Antibody variants against ribosomal protein bL12 of Rickettsia felis

The target, large ribosomal subunit protein bL12: MADLAKIEEQLSSLTLMQAAELVKMLEEKWGVSAAAPVAVAAAGAAAPAAEAAAEKTEFEIVLMAAGDKKVEVIKVVKDITGLGLIEAKKLVDEAPKPMKSNVKKAEAEEIKGKLEAAGAKVELK

The starting antibody Fv: VH: QVQLVQSGAEVKKPGSSVKVSCKASGYTYNRLQISWVRQAPGQGLEYLGYIVFETGDTNYNEKFKGRVTITADKSTSTAYMELSSLRSEDTAVYYCAREQGRVPSGDGSEVWGQGTMVTVSS VL: DVVMTQSPLSLPVTLGQPASISCRSSQSLVYDDIPTDVNWFQQRPGQSPRRLIYKTSNRDSGVPDRFSGSGSGTDFTLKISRVEAEDVGVYYCMQDSQGSWTFGQGTKLEIK

Predicted complex (target, then binder):
């Protein structure tokens, strides 16, 4: 039995550009029409959605600097990562340092906001 | 959700070693810290040490330093705790545990393995 | 090294009555000038420990609101407002500062 849930999950992680490319590859291999809904939807929304679709769906959160309120940043990092205090402090002291990966956009923006509110400089990559 | 599944019960002779495994299933982050705790029959909880998977960094309870070695295999998301020069007082249930992160708005929770009974008898 | 001292070690309680467990650290819970917290764990007979309270006063997910934690400095308390039969077990306080976890001796809660 094929793992349709796995396949759906993998497809859902694609950008619109990647989805369009996959459709083209499948069209060539299967000999089917180019009017697949995924390709048409991507093309139909191309100008604004193509630029938005070029954005990553998952991000790496990189702590760039702790700022002036280091203790507050350490507490937030501890909460985000589940690390113990010693290891959370070490991560902050060694900034710039990646701290969490494979984070969906909404979650990544929330984490960035919490860290910036504590005084940190954060990048999403 | 991360779940921690430990290896099965062991019976060992004094002076030998035991290696208990702890597999973190459902792990999605590269910052995993696994702690080890034991509990002798009828006794309280006793910390052994921890490891951070990404870096291999460890911390050990001074009482066990020199006898305990904690390692991790990042590719299988499995931590190992090895205790050498076993004595009868090392008879205990050995647990692994970790805290999940709580940010963003999701509730973090602490996860414990099911425990591994290690019996040291002659 | 930090020592966590619990009292009482044995706590018989009548159903529906409150219970209170004290935990005292031998020194301030601070690592490199960062204050740290106390966690509280419950271990029901035959089960793995379960965290009830983190950061001194925050209930973990799924923990009934009859459990509360408080404290500061070196003195910390777990309270159960109305003890229920399912609360039987051993309760531990724990600190994670100073490079390692330290548990109290445990408090065995029993129904009279």
């Amino acid at each position: 039995m094929a793992d349709l849930a796995k396949i759906e999950e993998q497809l859902s992680s694609l950008t619109l550009m990647q989805a369009a490319e996959l459709v083209k590859m499948l069209e060539e291999k299967w000999g089917v029409s180019a009017a697949a809904p995924v390709a048409v939807a991507a093309a139909g929304a191309a100008a604004p959605a193509a630029e938005a679709a070029a954005e990553k769906t998952e991000f790496e959160i990189v702590l760039m600097a702790a700022g002036d309120k280091k203790v507050e940043v350490i507490k937030v990092v501890k909460d985000i990562t589940g690390l113990g205090l010693i290891e959370a402090k070490k991560l902050v002291d060694e900034a710039p340092k990646p701290m969490k990966s494979n984070v969906k956009k909404a979650e990544a923006e929330e984490i960035k906001g919490k860290l910036e509110a504590a005084g940190a400089k954060v990048e999403l990559k | 959700q991360v779940q921690l599944v430990q290896s099965g019960a062991e019976v060992k002779k004094p002076g030998s070693s035991v290696k208990v495994s702890c597999k973190a299933s459902g792990y999605t982050y590269n910052r995993l810290q696994i702690s080890w705790v034991r509990q002798a029959p009828g006794q309280g909880l006793e910390y052994l040490g921890y490891i951070v998977f990404e870096t291999g960094d460890t911390n050990y309870n001074e009482k066990f330093k020199g006898r305990v070695t904690i390692t991790a295999d990042k590719s299988t998301s499995t931590a190992y705790m090895e205790l050498s020069s076993l004595r009868s007082e090392d008879t205990a249930v050995y647990y692994c545990a970790r805290e999940q992160g709580r940010v963003p708005s999701g509730d973090g929770s602490e996860v414990w393995g099911q425990g591994t009974m290690v019996t040291v008898s002659s | 090294d930090v020592v966590m001292t619990q009292s009482p070690l044995s706590l018989p309680v009548t159903l529906g009555q409150p219970a209170s467990i004290s935990c005292r650290s031998s020194q301030s819970l601070v690592y490199d000038d960062i204050p740290t917290d106390v966690n509280w764990f419950q271990q029901r007979p035959g089960q793995s420990p379960r965290r009830l309270i983190y950061k001194t006063s925050n209930r973990d997910s799924g923990v009934p609101d009859r459990f509360s934690g408080s404290g500061s400095g070196t003195d910390f308390t777990l309270k159960i407002s109305r003890v229920e039969a399912e609360d039987v077990g051993v309760y531990y306080c724990m600190q994670d500062s100073q490079g390692s976890w330290t548990f109290g001796q445990g408090t065995k809660l029993e129904i009279k």

The site spans the target's helices from Val71 to Leu91, including the loop Gly82 to Gly84, a strand from Lys97 to Ser101, and a helix from Glu107 to Lys114. It mixes hydrophobic side chains with many charged ones.

Antibody residues are marked HC (heavy chain) or LC (light chain) and numbered sequentially along each chain; unmarked residues belong to the target. Each step mutates the template, the best design so far. All structures and binding effects here are computed predictions, with no experimental measurement behind them.

Step 1. What does threonine in place of HC Asn30, in CDR-H1, do?

Result: Predicted affinity is about the same, and the template stays. Asparagine only grazes Met99, Lys100 and Ser101, whereas threonine rests against them and hydrogen-bonds to the Met99 backbone. Neighbouring HC Arg31, however, loses its hold on Leu91 and the Pro98 backbone, which may offset the gain.

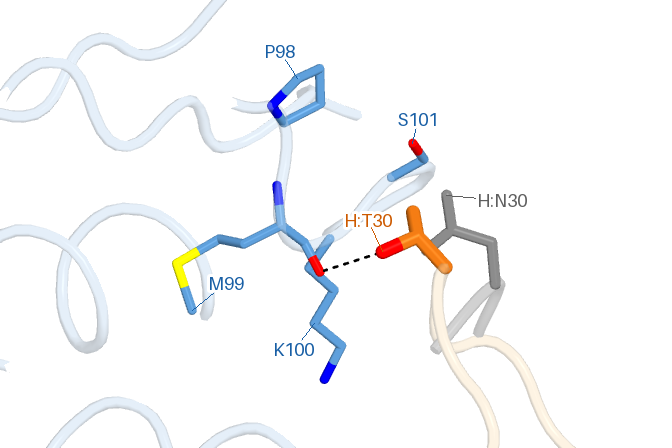
Threonine in place of HC Asn30 beside Pro98 to Ser101, with the old side chain gray, the new one orange and target residues blue. The close-ups each come from a single predicted structure, whose polar contacts are dashed; a bond that most other predictions lack is treated as absent in the text.

Step 2. What follows from asparagine in place of HC Gln33, lysine in place of HC Gly101 and lysine in place of LC Ile34?

Result: The modelled interface deteriorates sharply, and the mutations are dropped. In the template, HC Gln33 hydrogen-bonds to the Gly84 backbone, HC Gly101 skims Asp79 to Gly82, and LC Ile34 lies against Val71, Ile74 and Leu85. A charge on that hydrophobic patch could be costly, but the variant cannot be placed reliably, and no single mutation can be blamed.

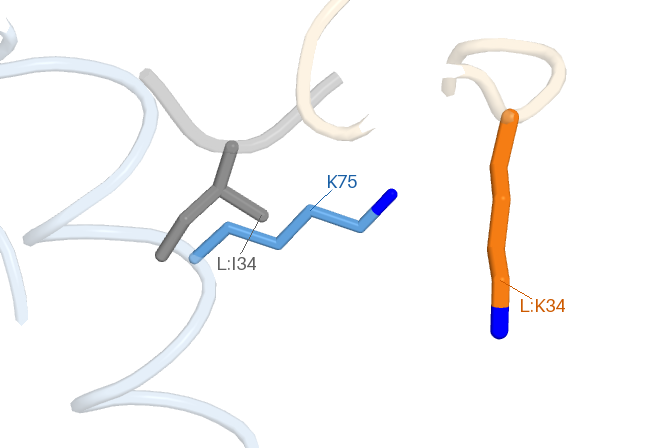
Lysine in place of LC Ile34 near Lys75, with the old binder laid onto the new pose.

Step 3. How does the design fare with tyrosine in place of HC Arg31, phenylalanine in place of HC Thr55 and threonine in place of HC Asp57?

Result: The combination is expected to enhance affinity greatly and becomes the template. In CDR-H1, tyrosine keeps arginine's contacts with Leu83, Leu91 and Met99 and its hydrogen bond to the Pro98 backbone, and adds packing against Thr81 and Pro98. In CDR-H2, phenylalanine reaches Glu87, Lys90 and Leu91, where threonine had no lasting contact. HC Thr57 gives up a salt bridge to Lys90 but replaces a like-charge approach to Glu87 with a hydrogen bond. Better hydrophobic coverage and less repulsion may both help; this step cannot separate them.

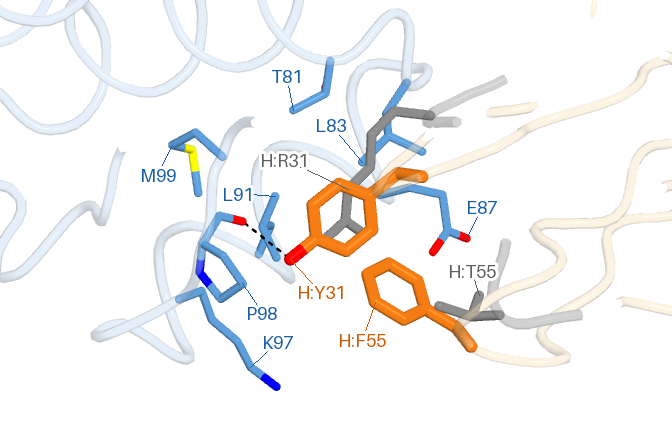
Tyrosine in place of HC Arg31 and phenylalanine in place of HC Thr55, among Leu83, Glu87, Leu91, Pro98 and Met99.

Step 4. What about tyrosine in place of HC Asn30?

Result: Little changes in predicted affinity, so asparagine stays. The ring trades hydrogen bonds with Ser101 for one with Glu60 and spreads along Pro98 to Ser101. The broader contact brings no evident benefit.

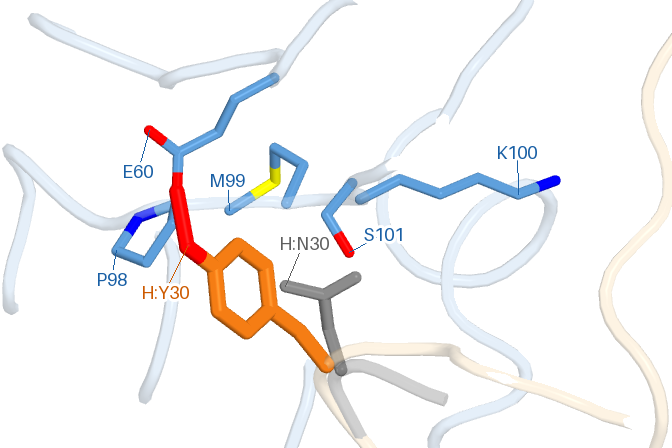
Tyrosine in place of HC Asn30, with Glu60 and Pro98 to Ser101.

Step 5. What is the effect of tyrosine in place of HC Gln100, in CDR-H3?

Result: It is expected to reduce affinity and is not kept. Both side chains merely brush Gly82. Elsewhere HC Phe55 shifts from Glu87 to Leu83 and HC Arg98 reaches Gly82, but the contacts do not explain the loss.

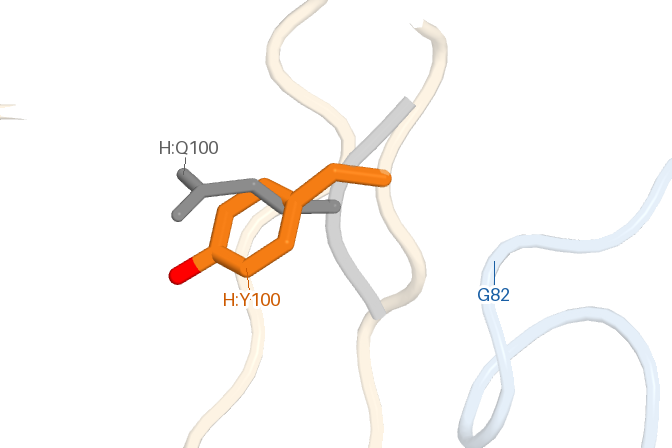
Tyrosine in place of HC Gln100, near Gly82.

Step 6. What happens with threonine in place of HC Asn30 and isoleucine in place of HC Gln100?

Result: The modelled interface improves slightly, and both mutations enter the template. Threonine keeps the contact with Lys100 and the hydrogen bond to the Ser101 backbone, though not to its side chain. Isoleucine loses glutamine's faint touch on Gly82 and finds no steady partner. The contacts offer no clear cause, and threonine alone was neutral on the earlier template.

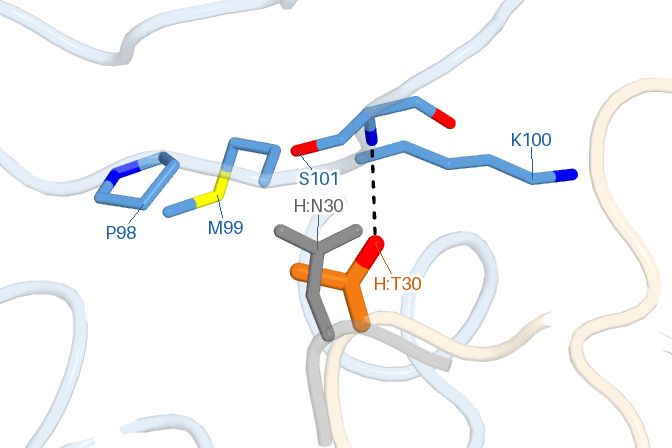
Threonine in place of HC Asn30, alongside Pro98 to Ser101.

Step 7. How does aspartate in place of LC Tyr31, in CDR-L1, compare?

Result: Expected affinity is roughly level, and the template stands. Tyrosine's packing against Leu85 and Ile86 disappears, and aspartate makes no stable contact. LC Asp33 and LC Pro35 now meet Val71 and Lys75 respectively, so the loop may compensate.

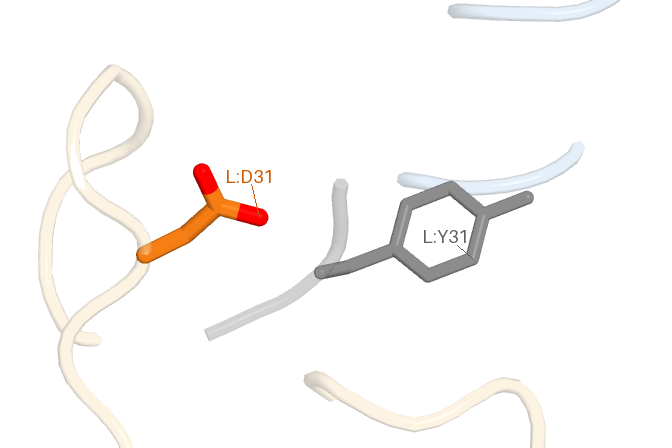
Aspartate in place of LC Tyr31, with the old binder laid onto the new pose and no target residue close enough to draw.

Step 8. What comes of phenylalanine in place of HC Tyr31 and glycine in place of HC Arg102?

Result: The pair is expected to reduce affinity and is set aside. Phenylalanine retains most of the ring's packing but, lacking the hydroxyl, loses the Pro98 hydrogen bond along with that contact. Glycine preserves the backbone hydrogen bond to Asp79 but forfeits arginine's salt bridge and packing there. Either loss could matter.

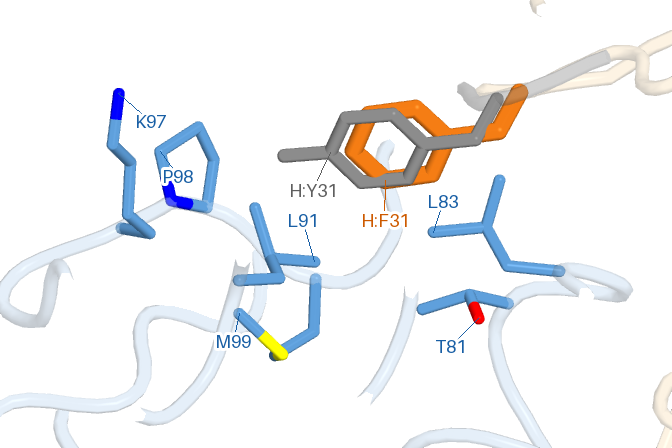
Phenylalanine in place of HC Tyr31, with Thr81, Leu83, Leu91 and Lys97 to Met99.

Step 9. What does asparagine in place of HC Phe55 do?

Result: The modelled interface holds about steady, and phenylalanine remains. Contacts with Glu87, Lys90 and Leu91 vanish, while HC Thr30 adds contacts on the strand and HC Glu99 forms a salt bridge with Lys78. The ring appears dispensable in this template.

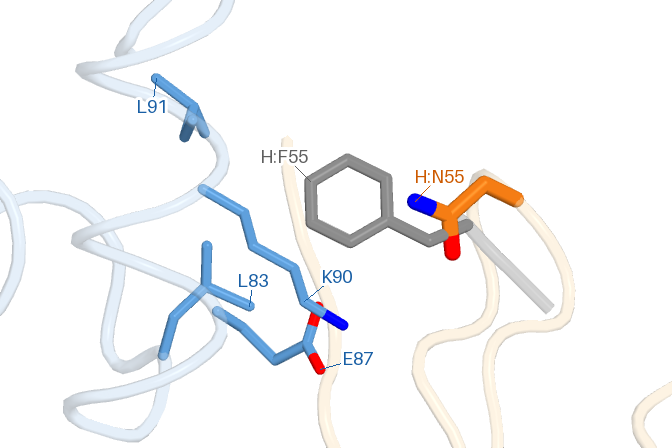
Asparagine in place of HC Phe55, with Leu83, Glu87, Lys90 and Leu91.

Step 10. What about proline in place of HC Val103 and leucine in place of HC Pro104, both in CDR-H3?

Result: No real change in affinity is expected, and neither is adopted. Proline, which has no backbone NH, loses valine's hydrogen bond to Asp79 and its packing on Asp79, Ile80 and Lys114, touching Glu107 instead. Leucine keeps Glu110 and Ile111 and exchanges Glu107 for Val76 and Lys114. Gains and losses plausibly cancel.

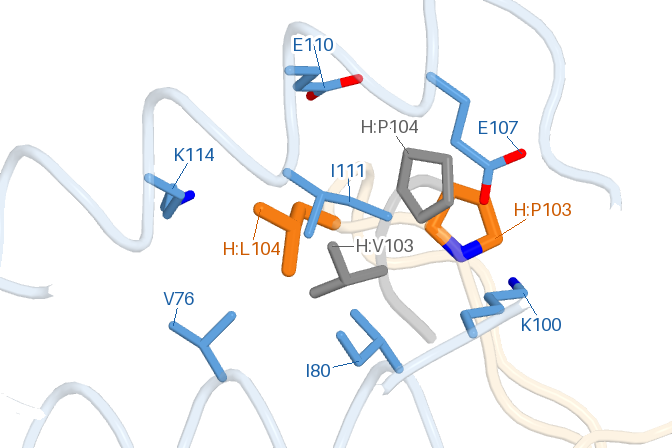
Proline in place of HC Val103 and leucine in place of HC Pro104, near Val76, Ile80, Glu107, Glu110, Ile111 and Lys114.

Step 11. How do phenylalanine in place of HC Tyr31 and arginine in place of HC Pro104 fare together?

Result: The modelled interface deteriorates, leaving the template as it is. Phenylalanine again loses Pro98, and here Leu91 too. Arginine gives up proline's contacts with Glu107 and Ile111 for a salt bridge to Glu110. The mutation shared with step 8 makes the missing hydroxyl a suspect.

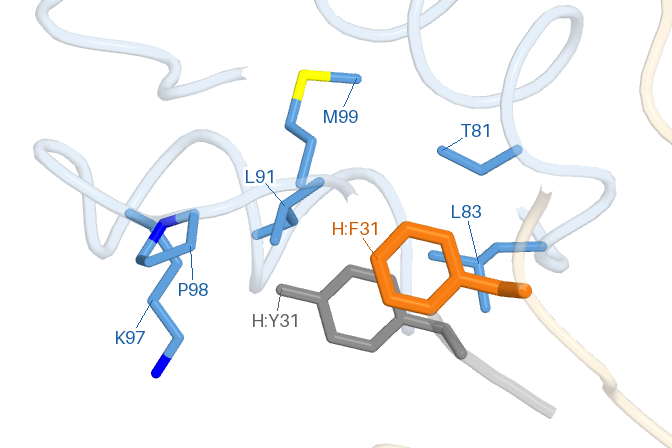
Phenylalanine in place of HC Tyr31, shown with Thr81, Leu83, Leu91 and Lys97 to Met99.

Step 12. What follows from isoleucine in place of HC Tyr31?

Result: This mutation is expected to reduce affinity greatly, so tyrosine stays. Isoleucine still touches Thr81, Leu83 and Met99 but loses Leu91 and Pro98, including the hydrogen bond. Hydrophobic character alone seems insufficient without tyrosine's reach and polar tip.

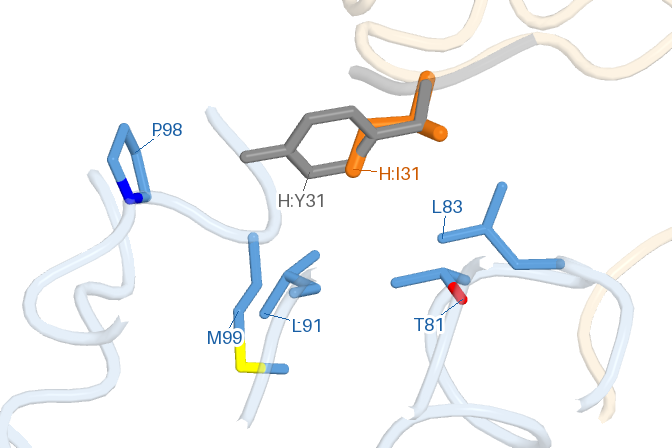
Isoleucine in place of HC Tyr31 among Thr81, Leu83, Leu91, Pro98 and Met99, with the old binder laid onto the new pose.

Step 13. What happens with lysine in place of HC Gln33, tyrosine in place of HC Phe55 and tryptophan in place of LC Asp32?

Result: The modelled interface deteriorates severely, and none is kept. Lysine hydrogen-bonds to the backbone of Gly82 instead of Gly84. Tyrosine adds hydrogen bonds to Glu94, Lys97 and the Leu91 backbone. Tryptophan abandons the Lys89 salt bridge for Val71, Ile74 and Leu85. The antibody also shifts, and HC Arg102 loses its salt bridge to Asp79. The new contacts apparently fail to repay this disruption, though the responsible mutation is unclear.

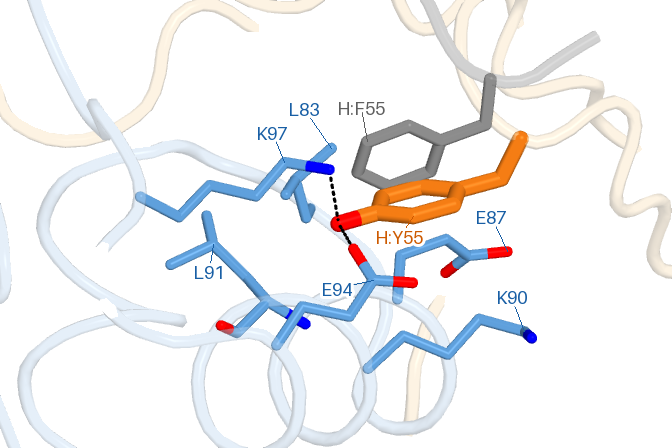
Tyrosine in place of HC Phe55, with Leu83, Glu87, Lys90, Leu91, Glu94 and Lys97.

Step 14. What does arginine in place of HC Pro104 do alone?

Result: It is expected to enhance affinity slightly and joins the template. Arginine forms a salt bridge with Glu110, while HC Val103 moves from Asp79 and Ile80 to cover Glu107, Glu110 and Ile111, as proline did. A positive charge plausibly suits this acidic helix face. Step 11 differs only by phenylalanine at HC position 31, which pins its decline on that mutation.

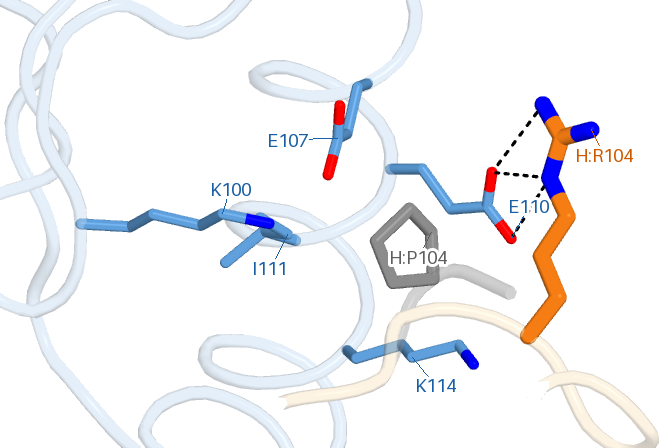
Arginine in place of HC Pro104, with Lys100, Glu107, Glu110, Ile111 and Lys114.

The best design overall is that of step 14: VH: QVQLVQSGAEVKKPGSSVKVSCKASGYTYTYLQISWVRQAPGQGLEYLGYIVFEFGTTNYNEKFKGRVTITADKSTSTAYMELSSLRSEDTAVYYCAREIGRVRSGDGSEVWGQGTMVTVSS VL: DVVMTQSPLSLPVTLGQPASISCRSSQSLVYDDIPTDVNWFQQRPGQSPRRLIYKTSNRDSGVPDRFSGSGSGTDFTLKISRVEAEDVGVYYCMQDSQGSWTFGQGTKLEIK

It carries HC Thr30, HC Tyr31, HC Phe55, HC Thr57, HC Ile100 and HC Arg104, with the light chain unchanged. Its interface is modelled with confidence, and its predicted affinity is far better than the starting antibody's.

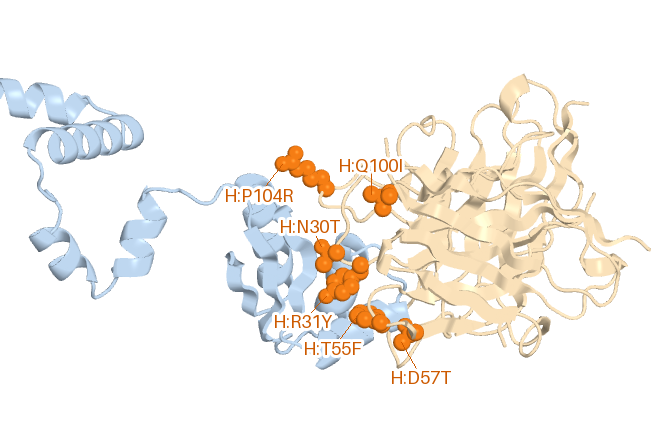
The whole final complex, with the target pale blue, the binder pale orange and side chains that differ from the start as orange spheres.

What does this target want from a binder?

The predictions most clearly favor tyrosine at HC position 31, with its ring against Leu83, Leu91 and Met99 and a hydrogen bond to the Pro98 backbone. They modestly favor arginine at HC position 104, facing Glu110. Evidence from combined mutations is less direct, but supports a neutral polar residue at HC position 57 beside Glu87, HC Gln33 at the Gly84 backbone, HC Arg102 at Asp79, LC Asp32 at Lys89, and hydrophobic LC Ile34 on Val71, Ile74 and Leu85.

HC positions 30 and 55 and LC position 31 each tolerate quite different side chains. The predictions disfavor phenylalanine and especially isoleucine at HC position 31, tyrosine at HC position 100, and the combinations that replace HC Gln33 while putting lysine at LC position 34 or tryptophan at LC position 32.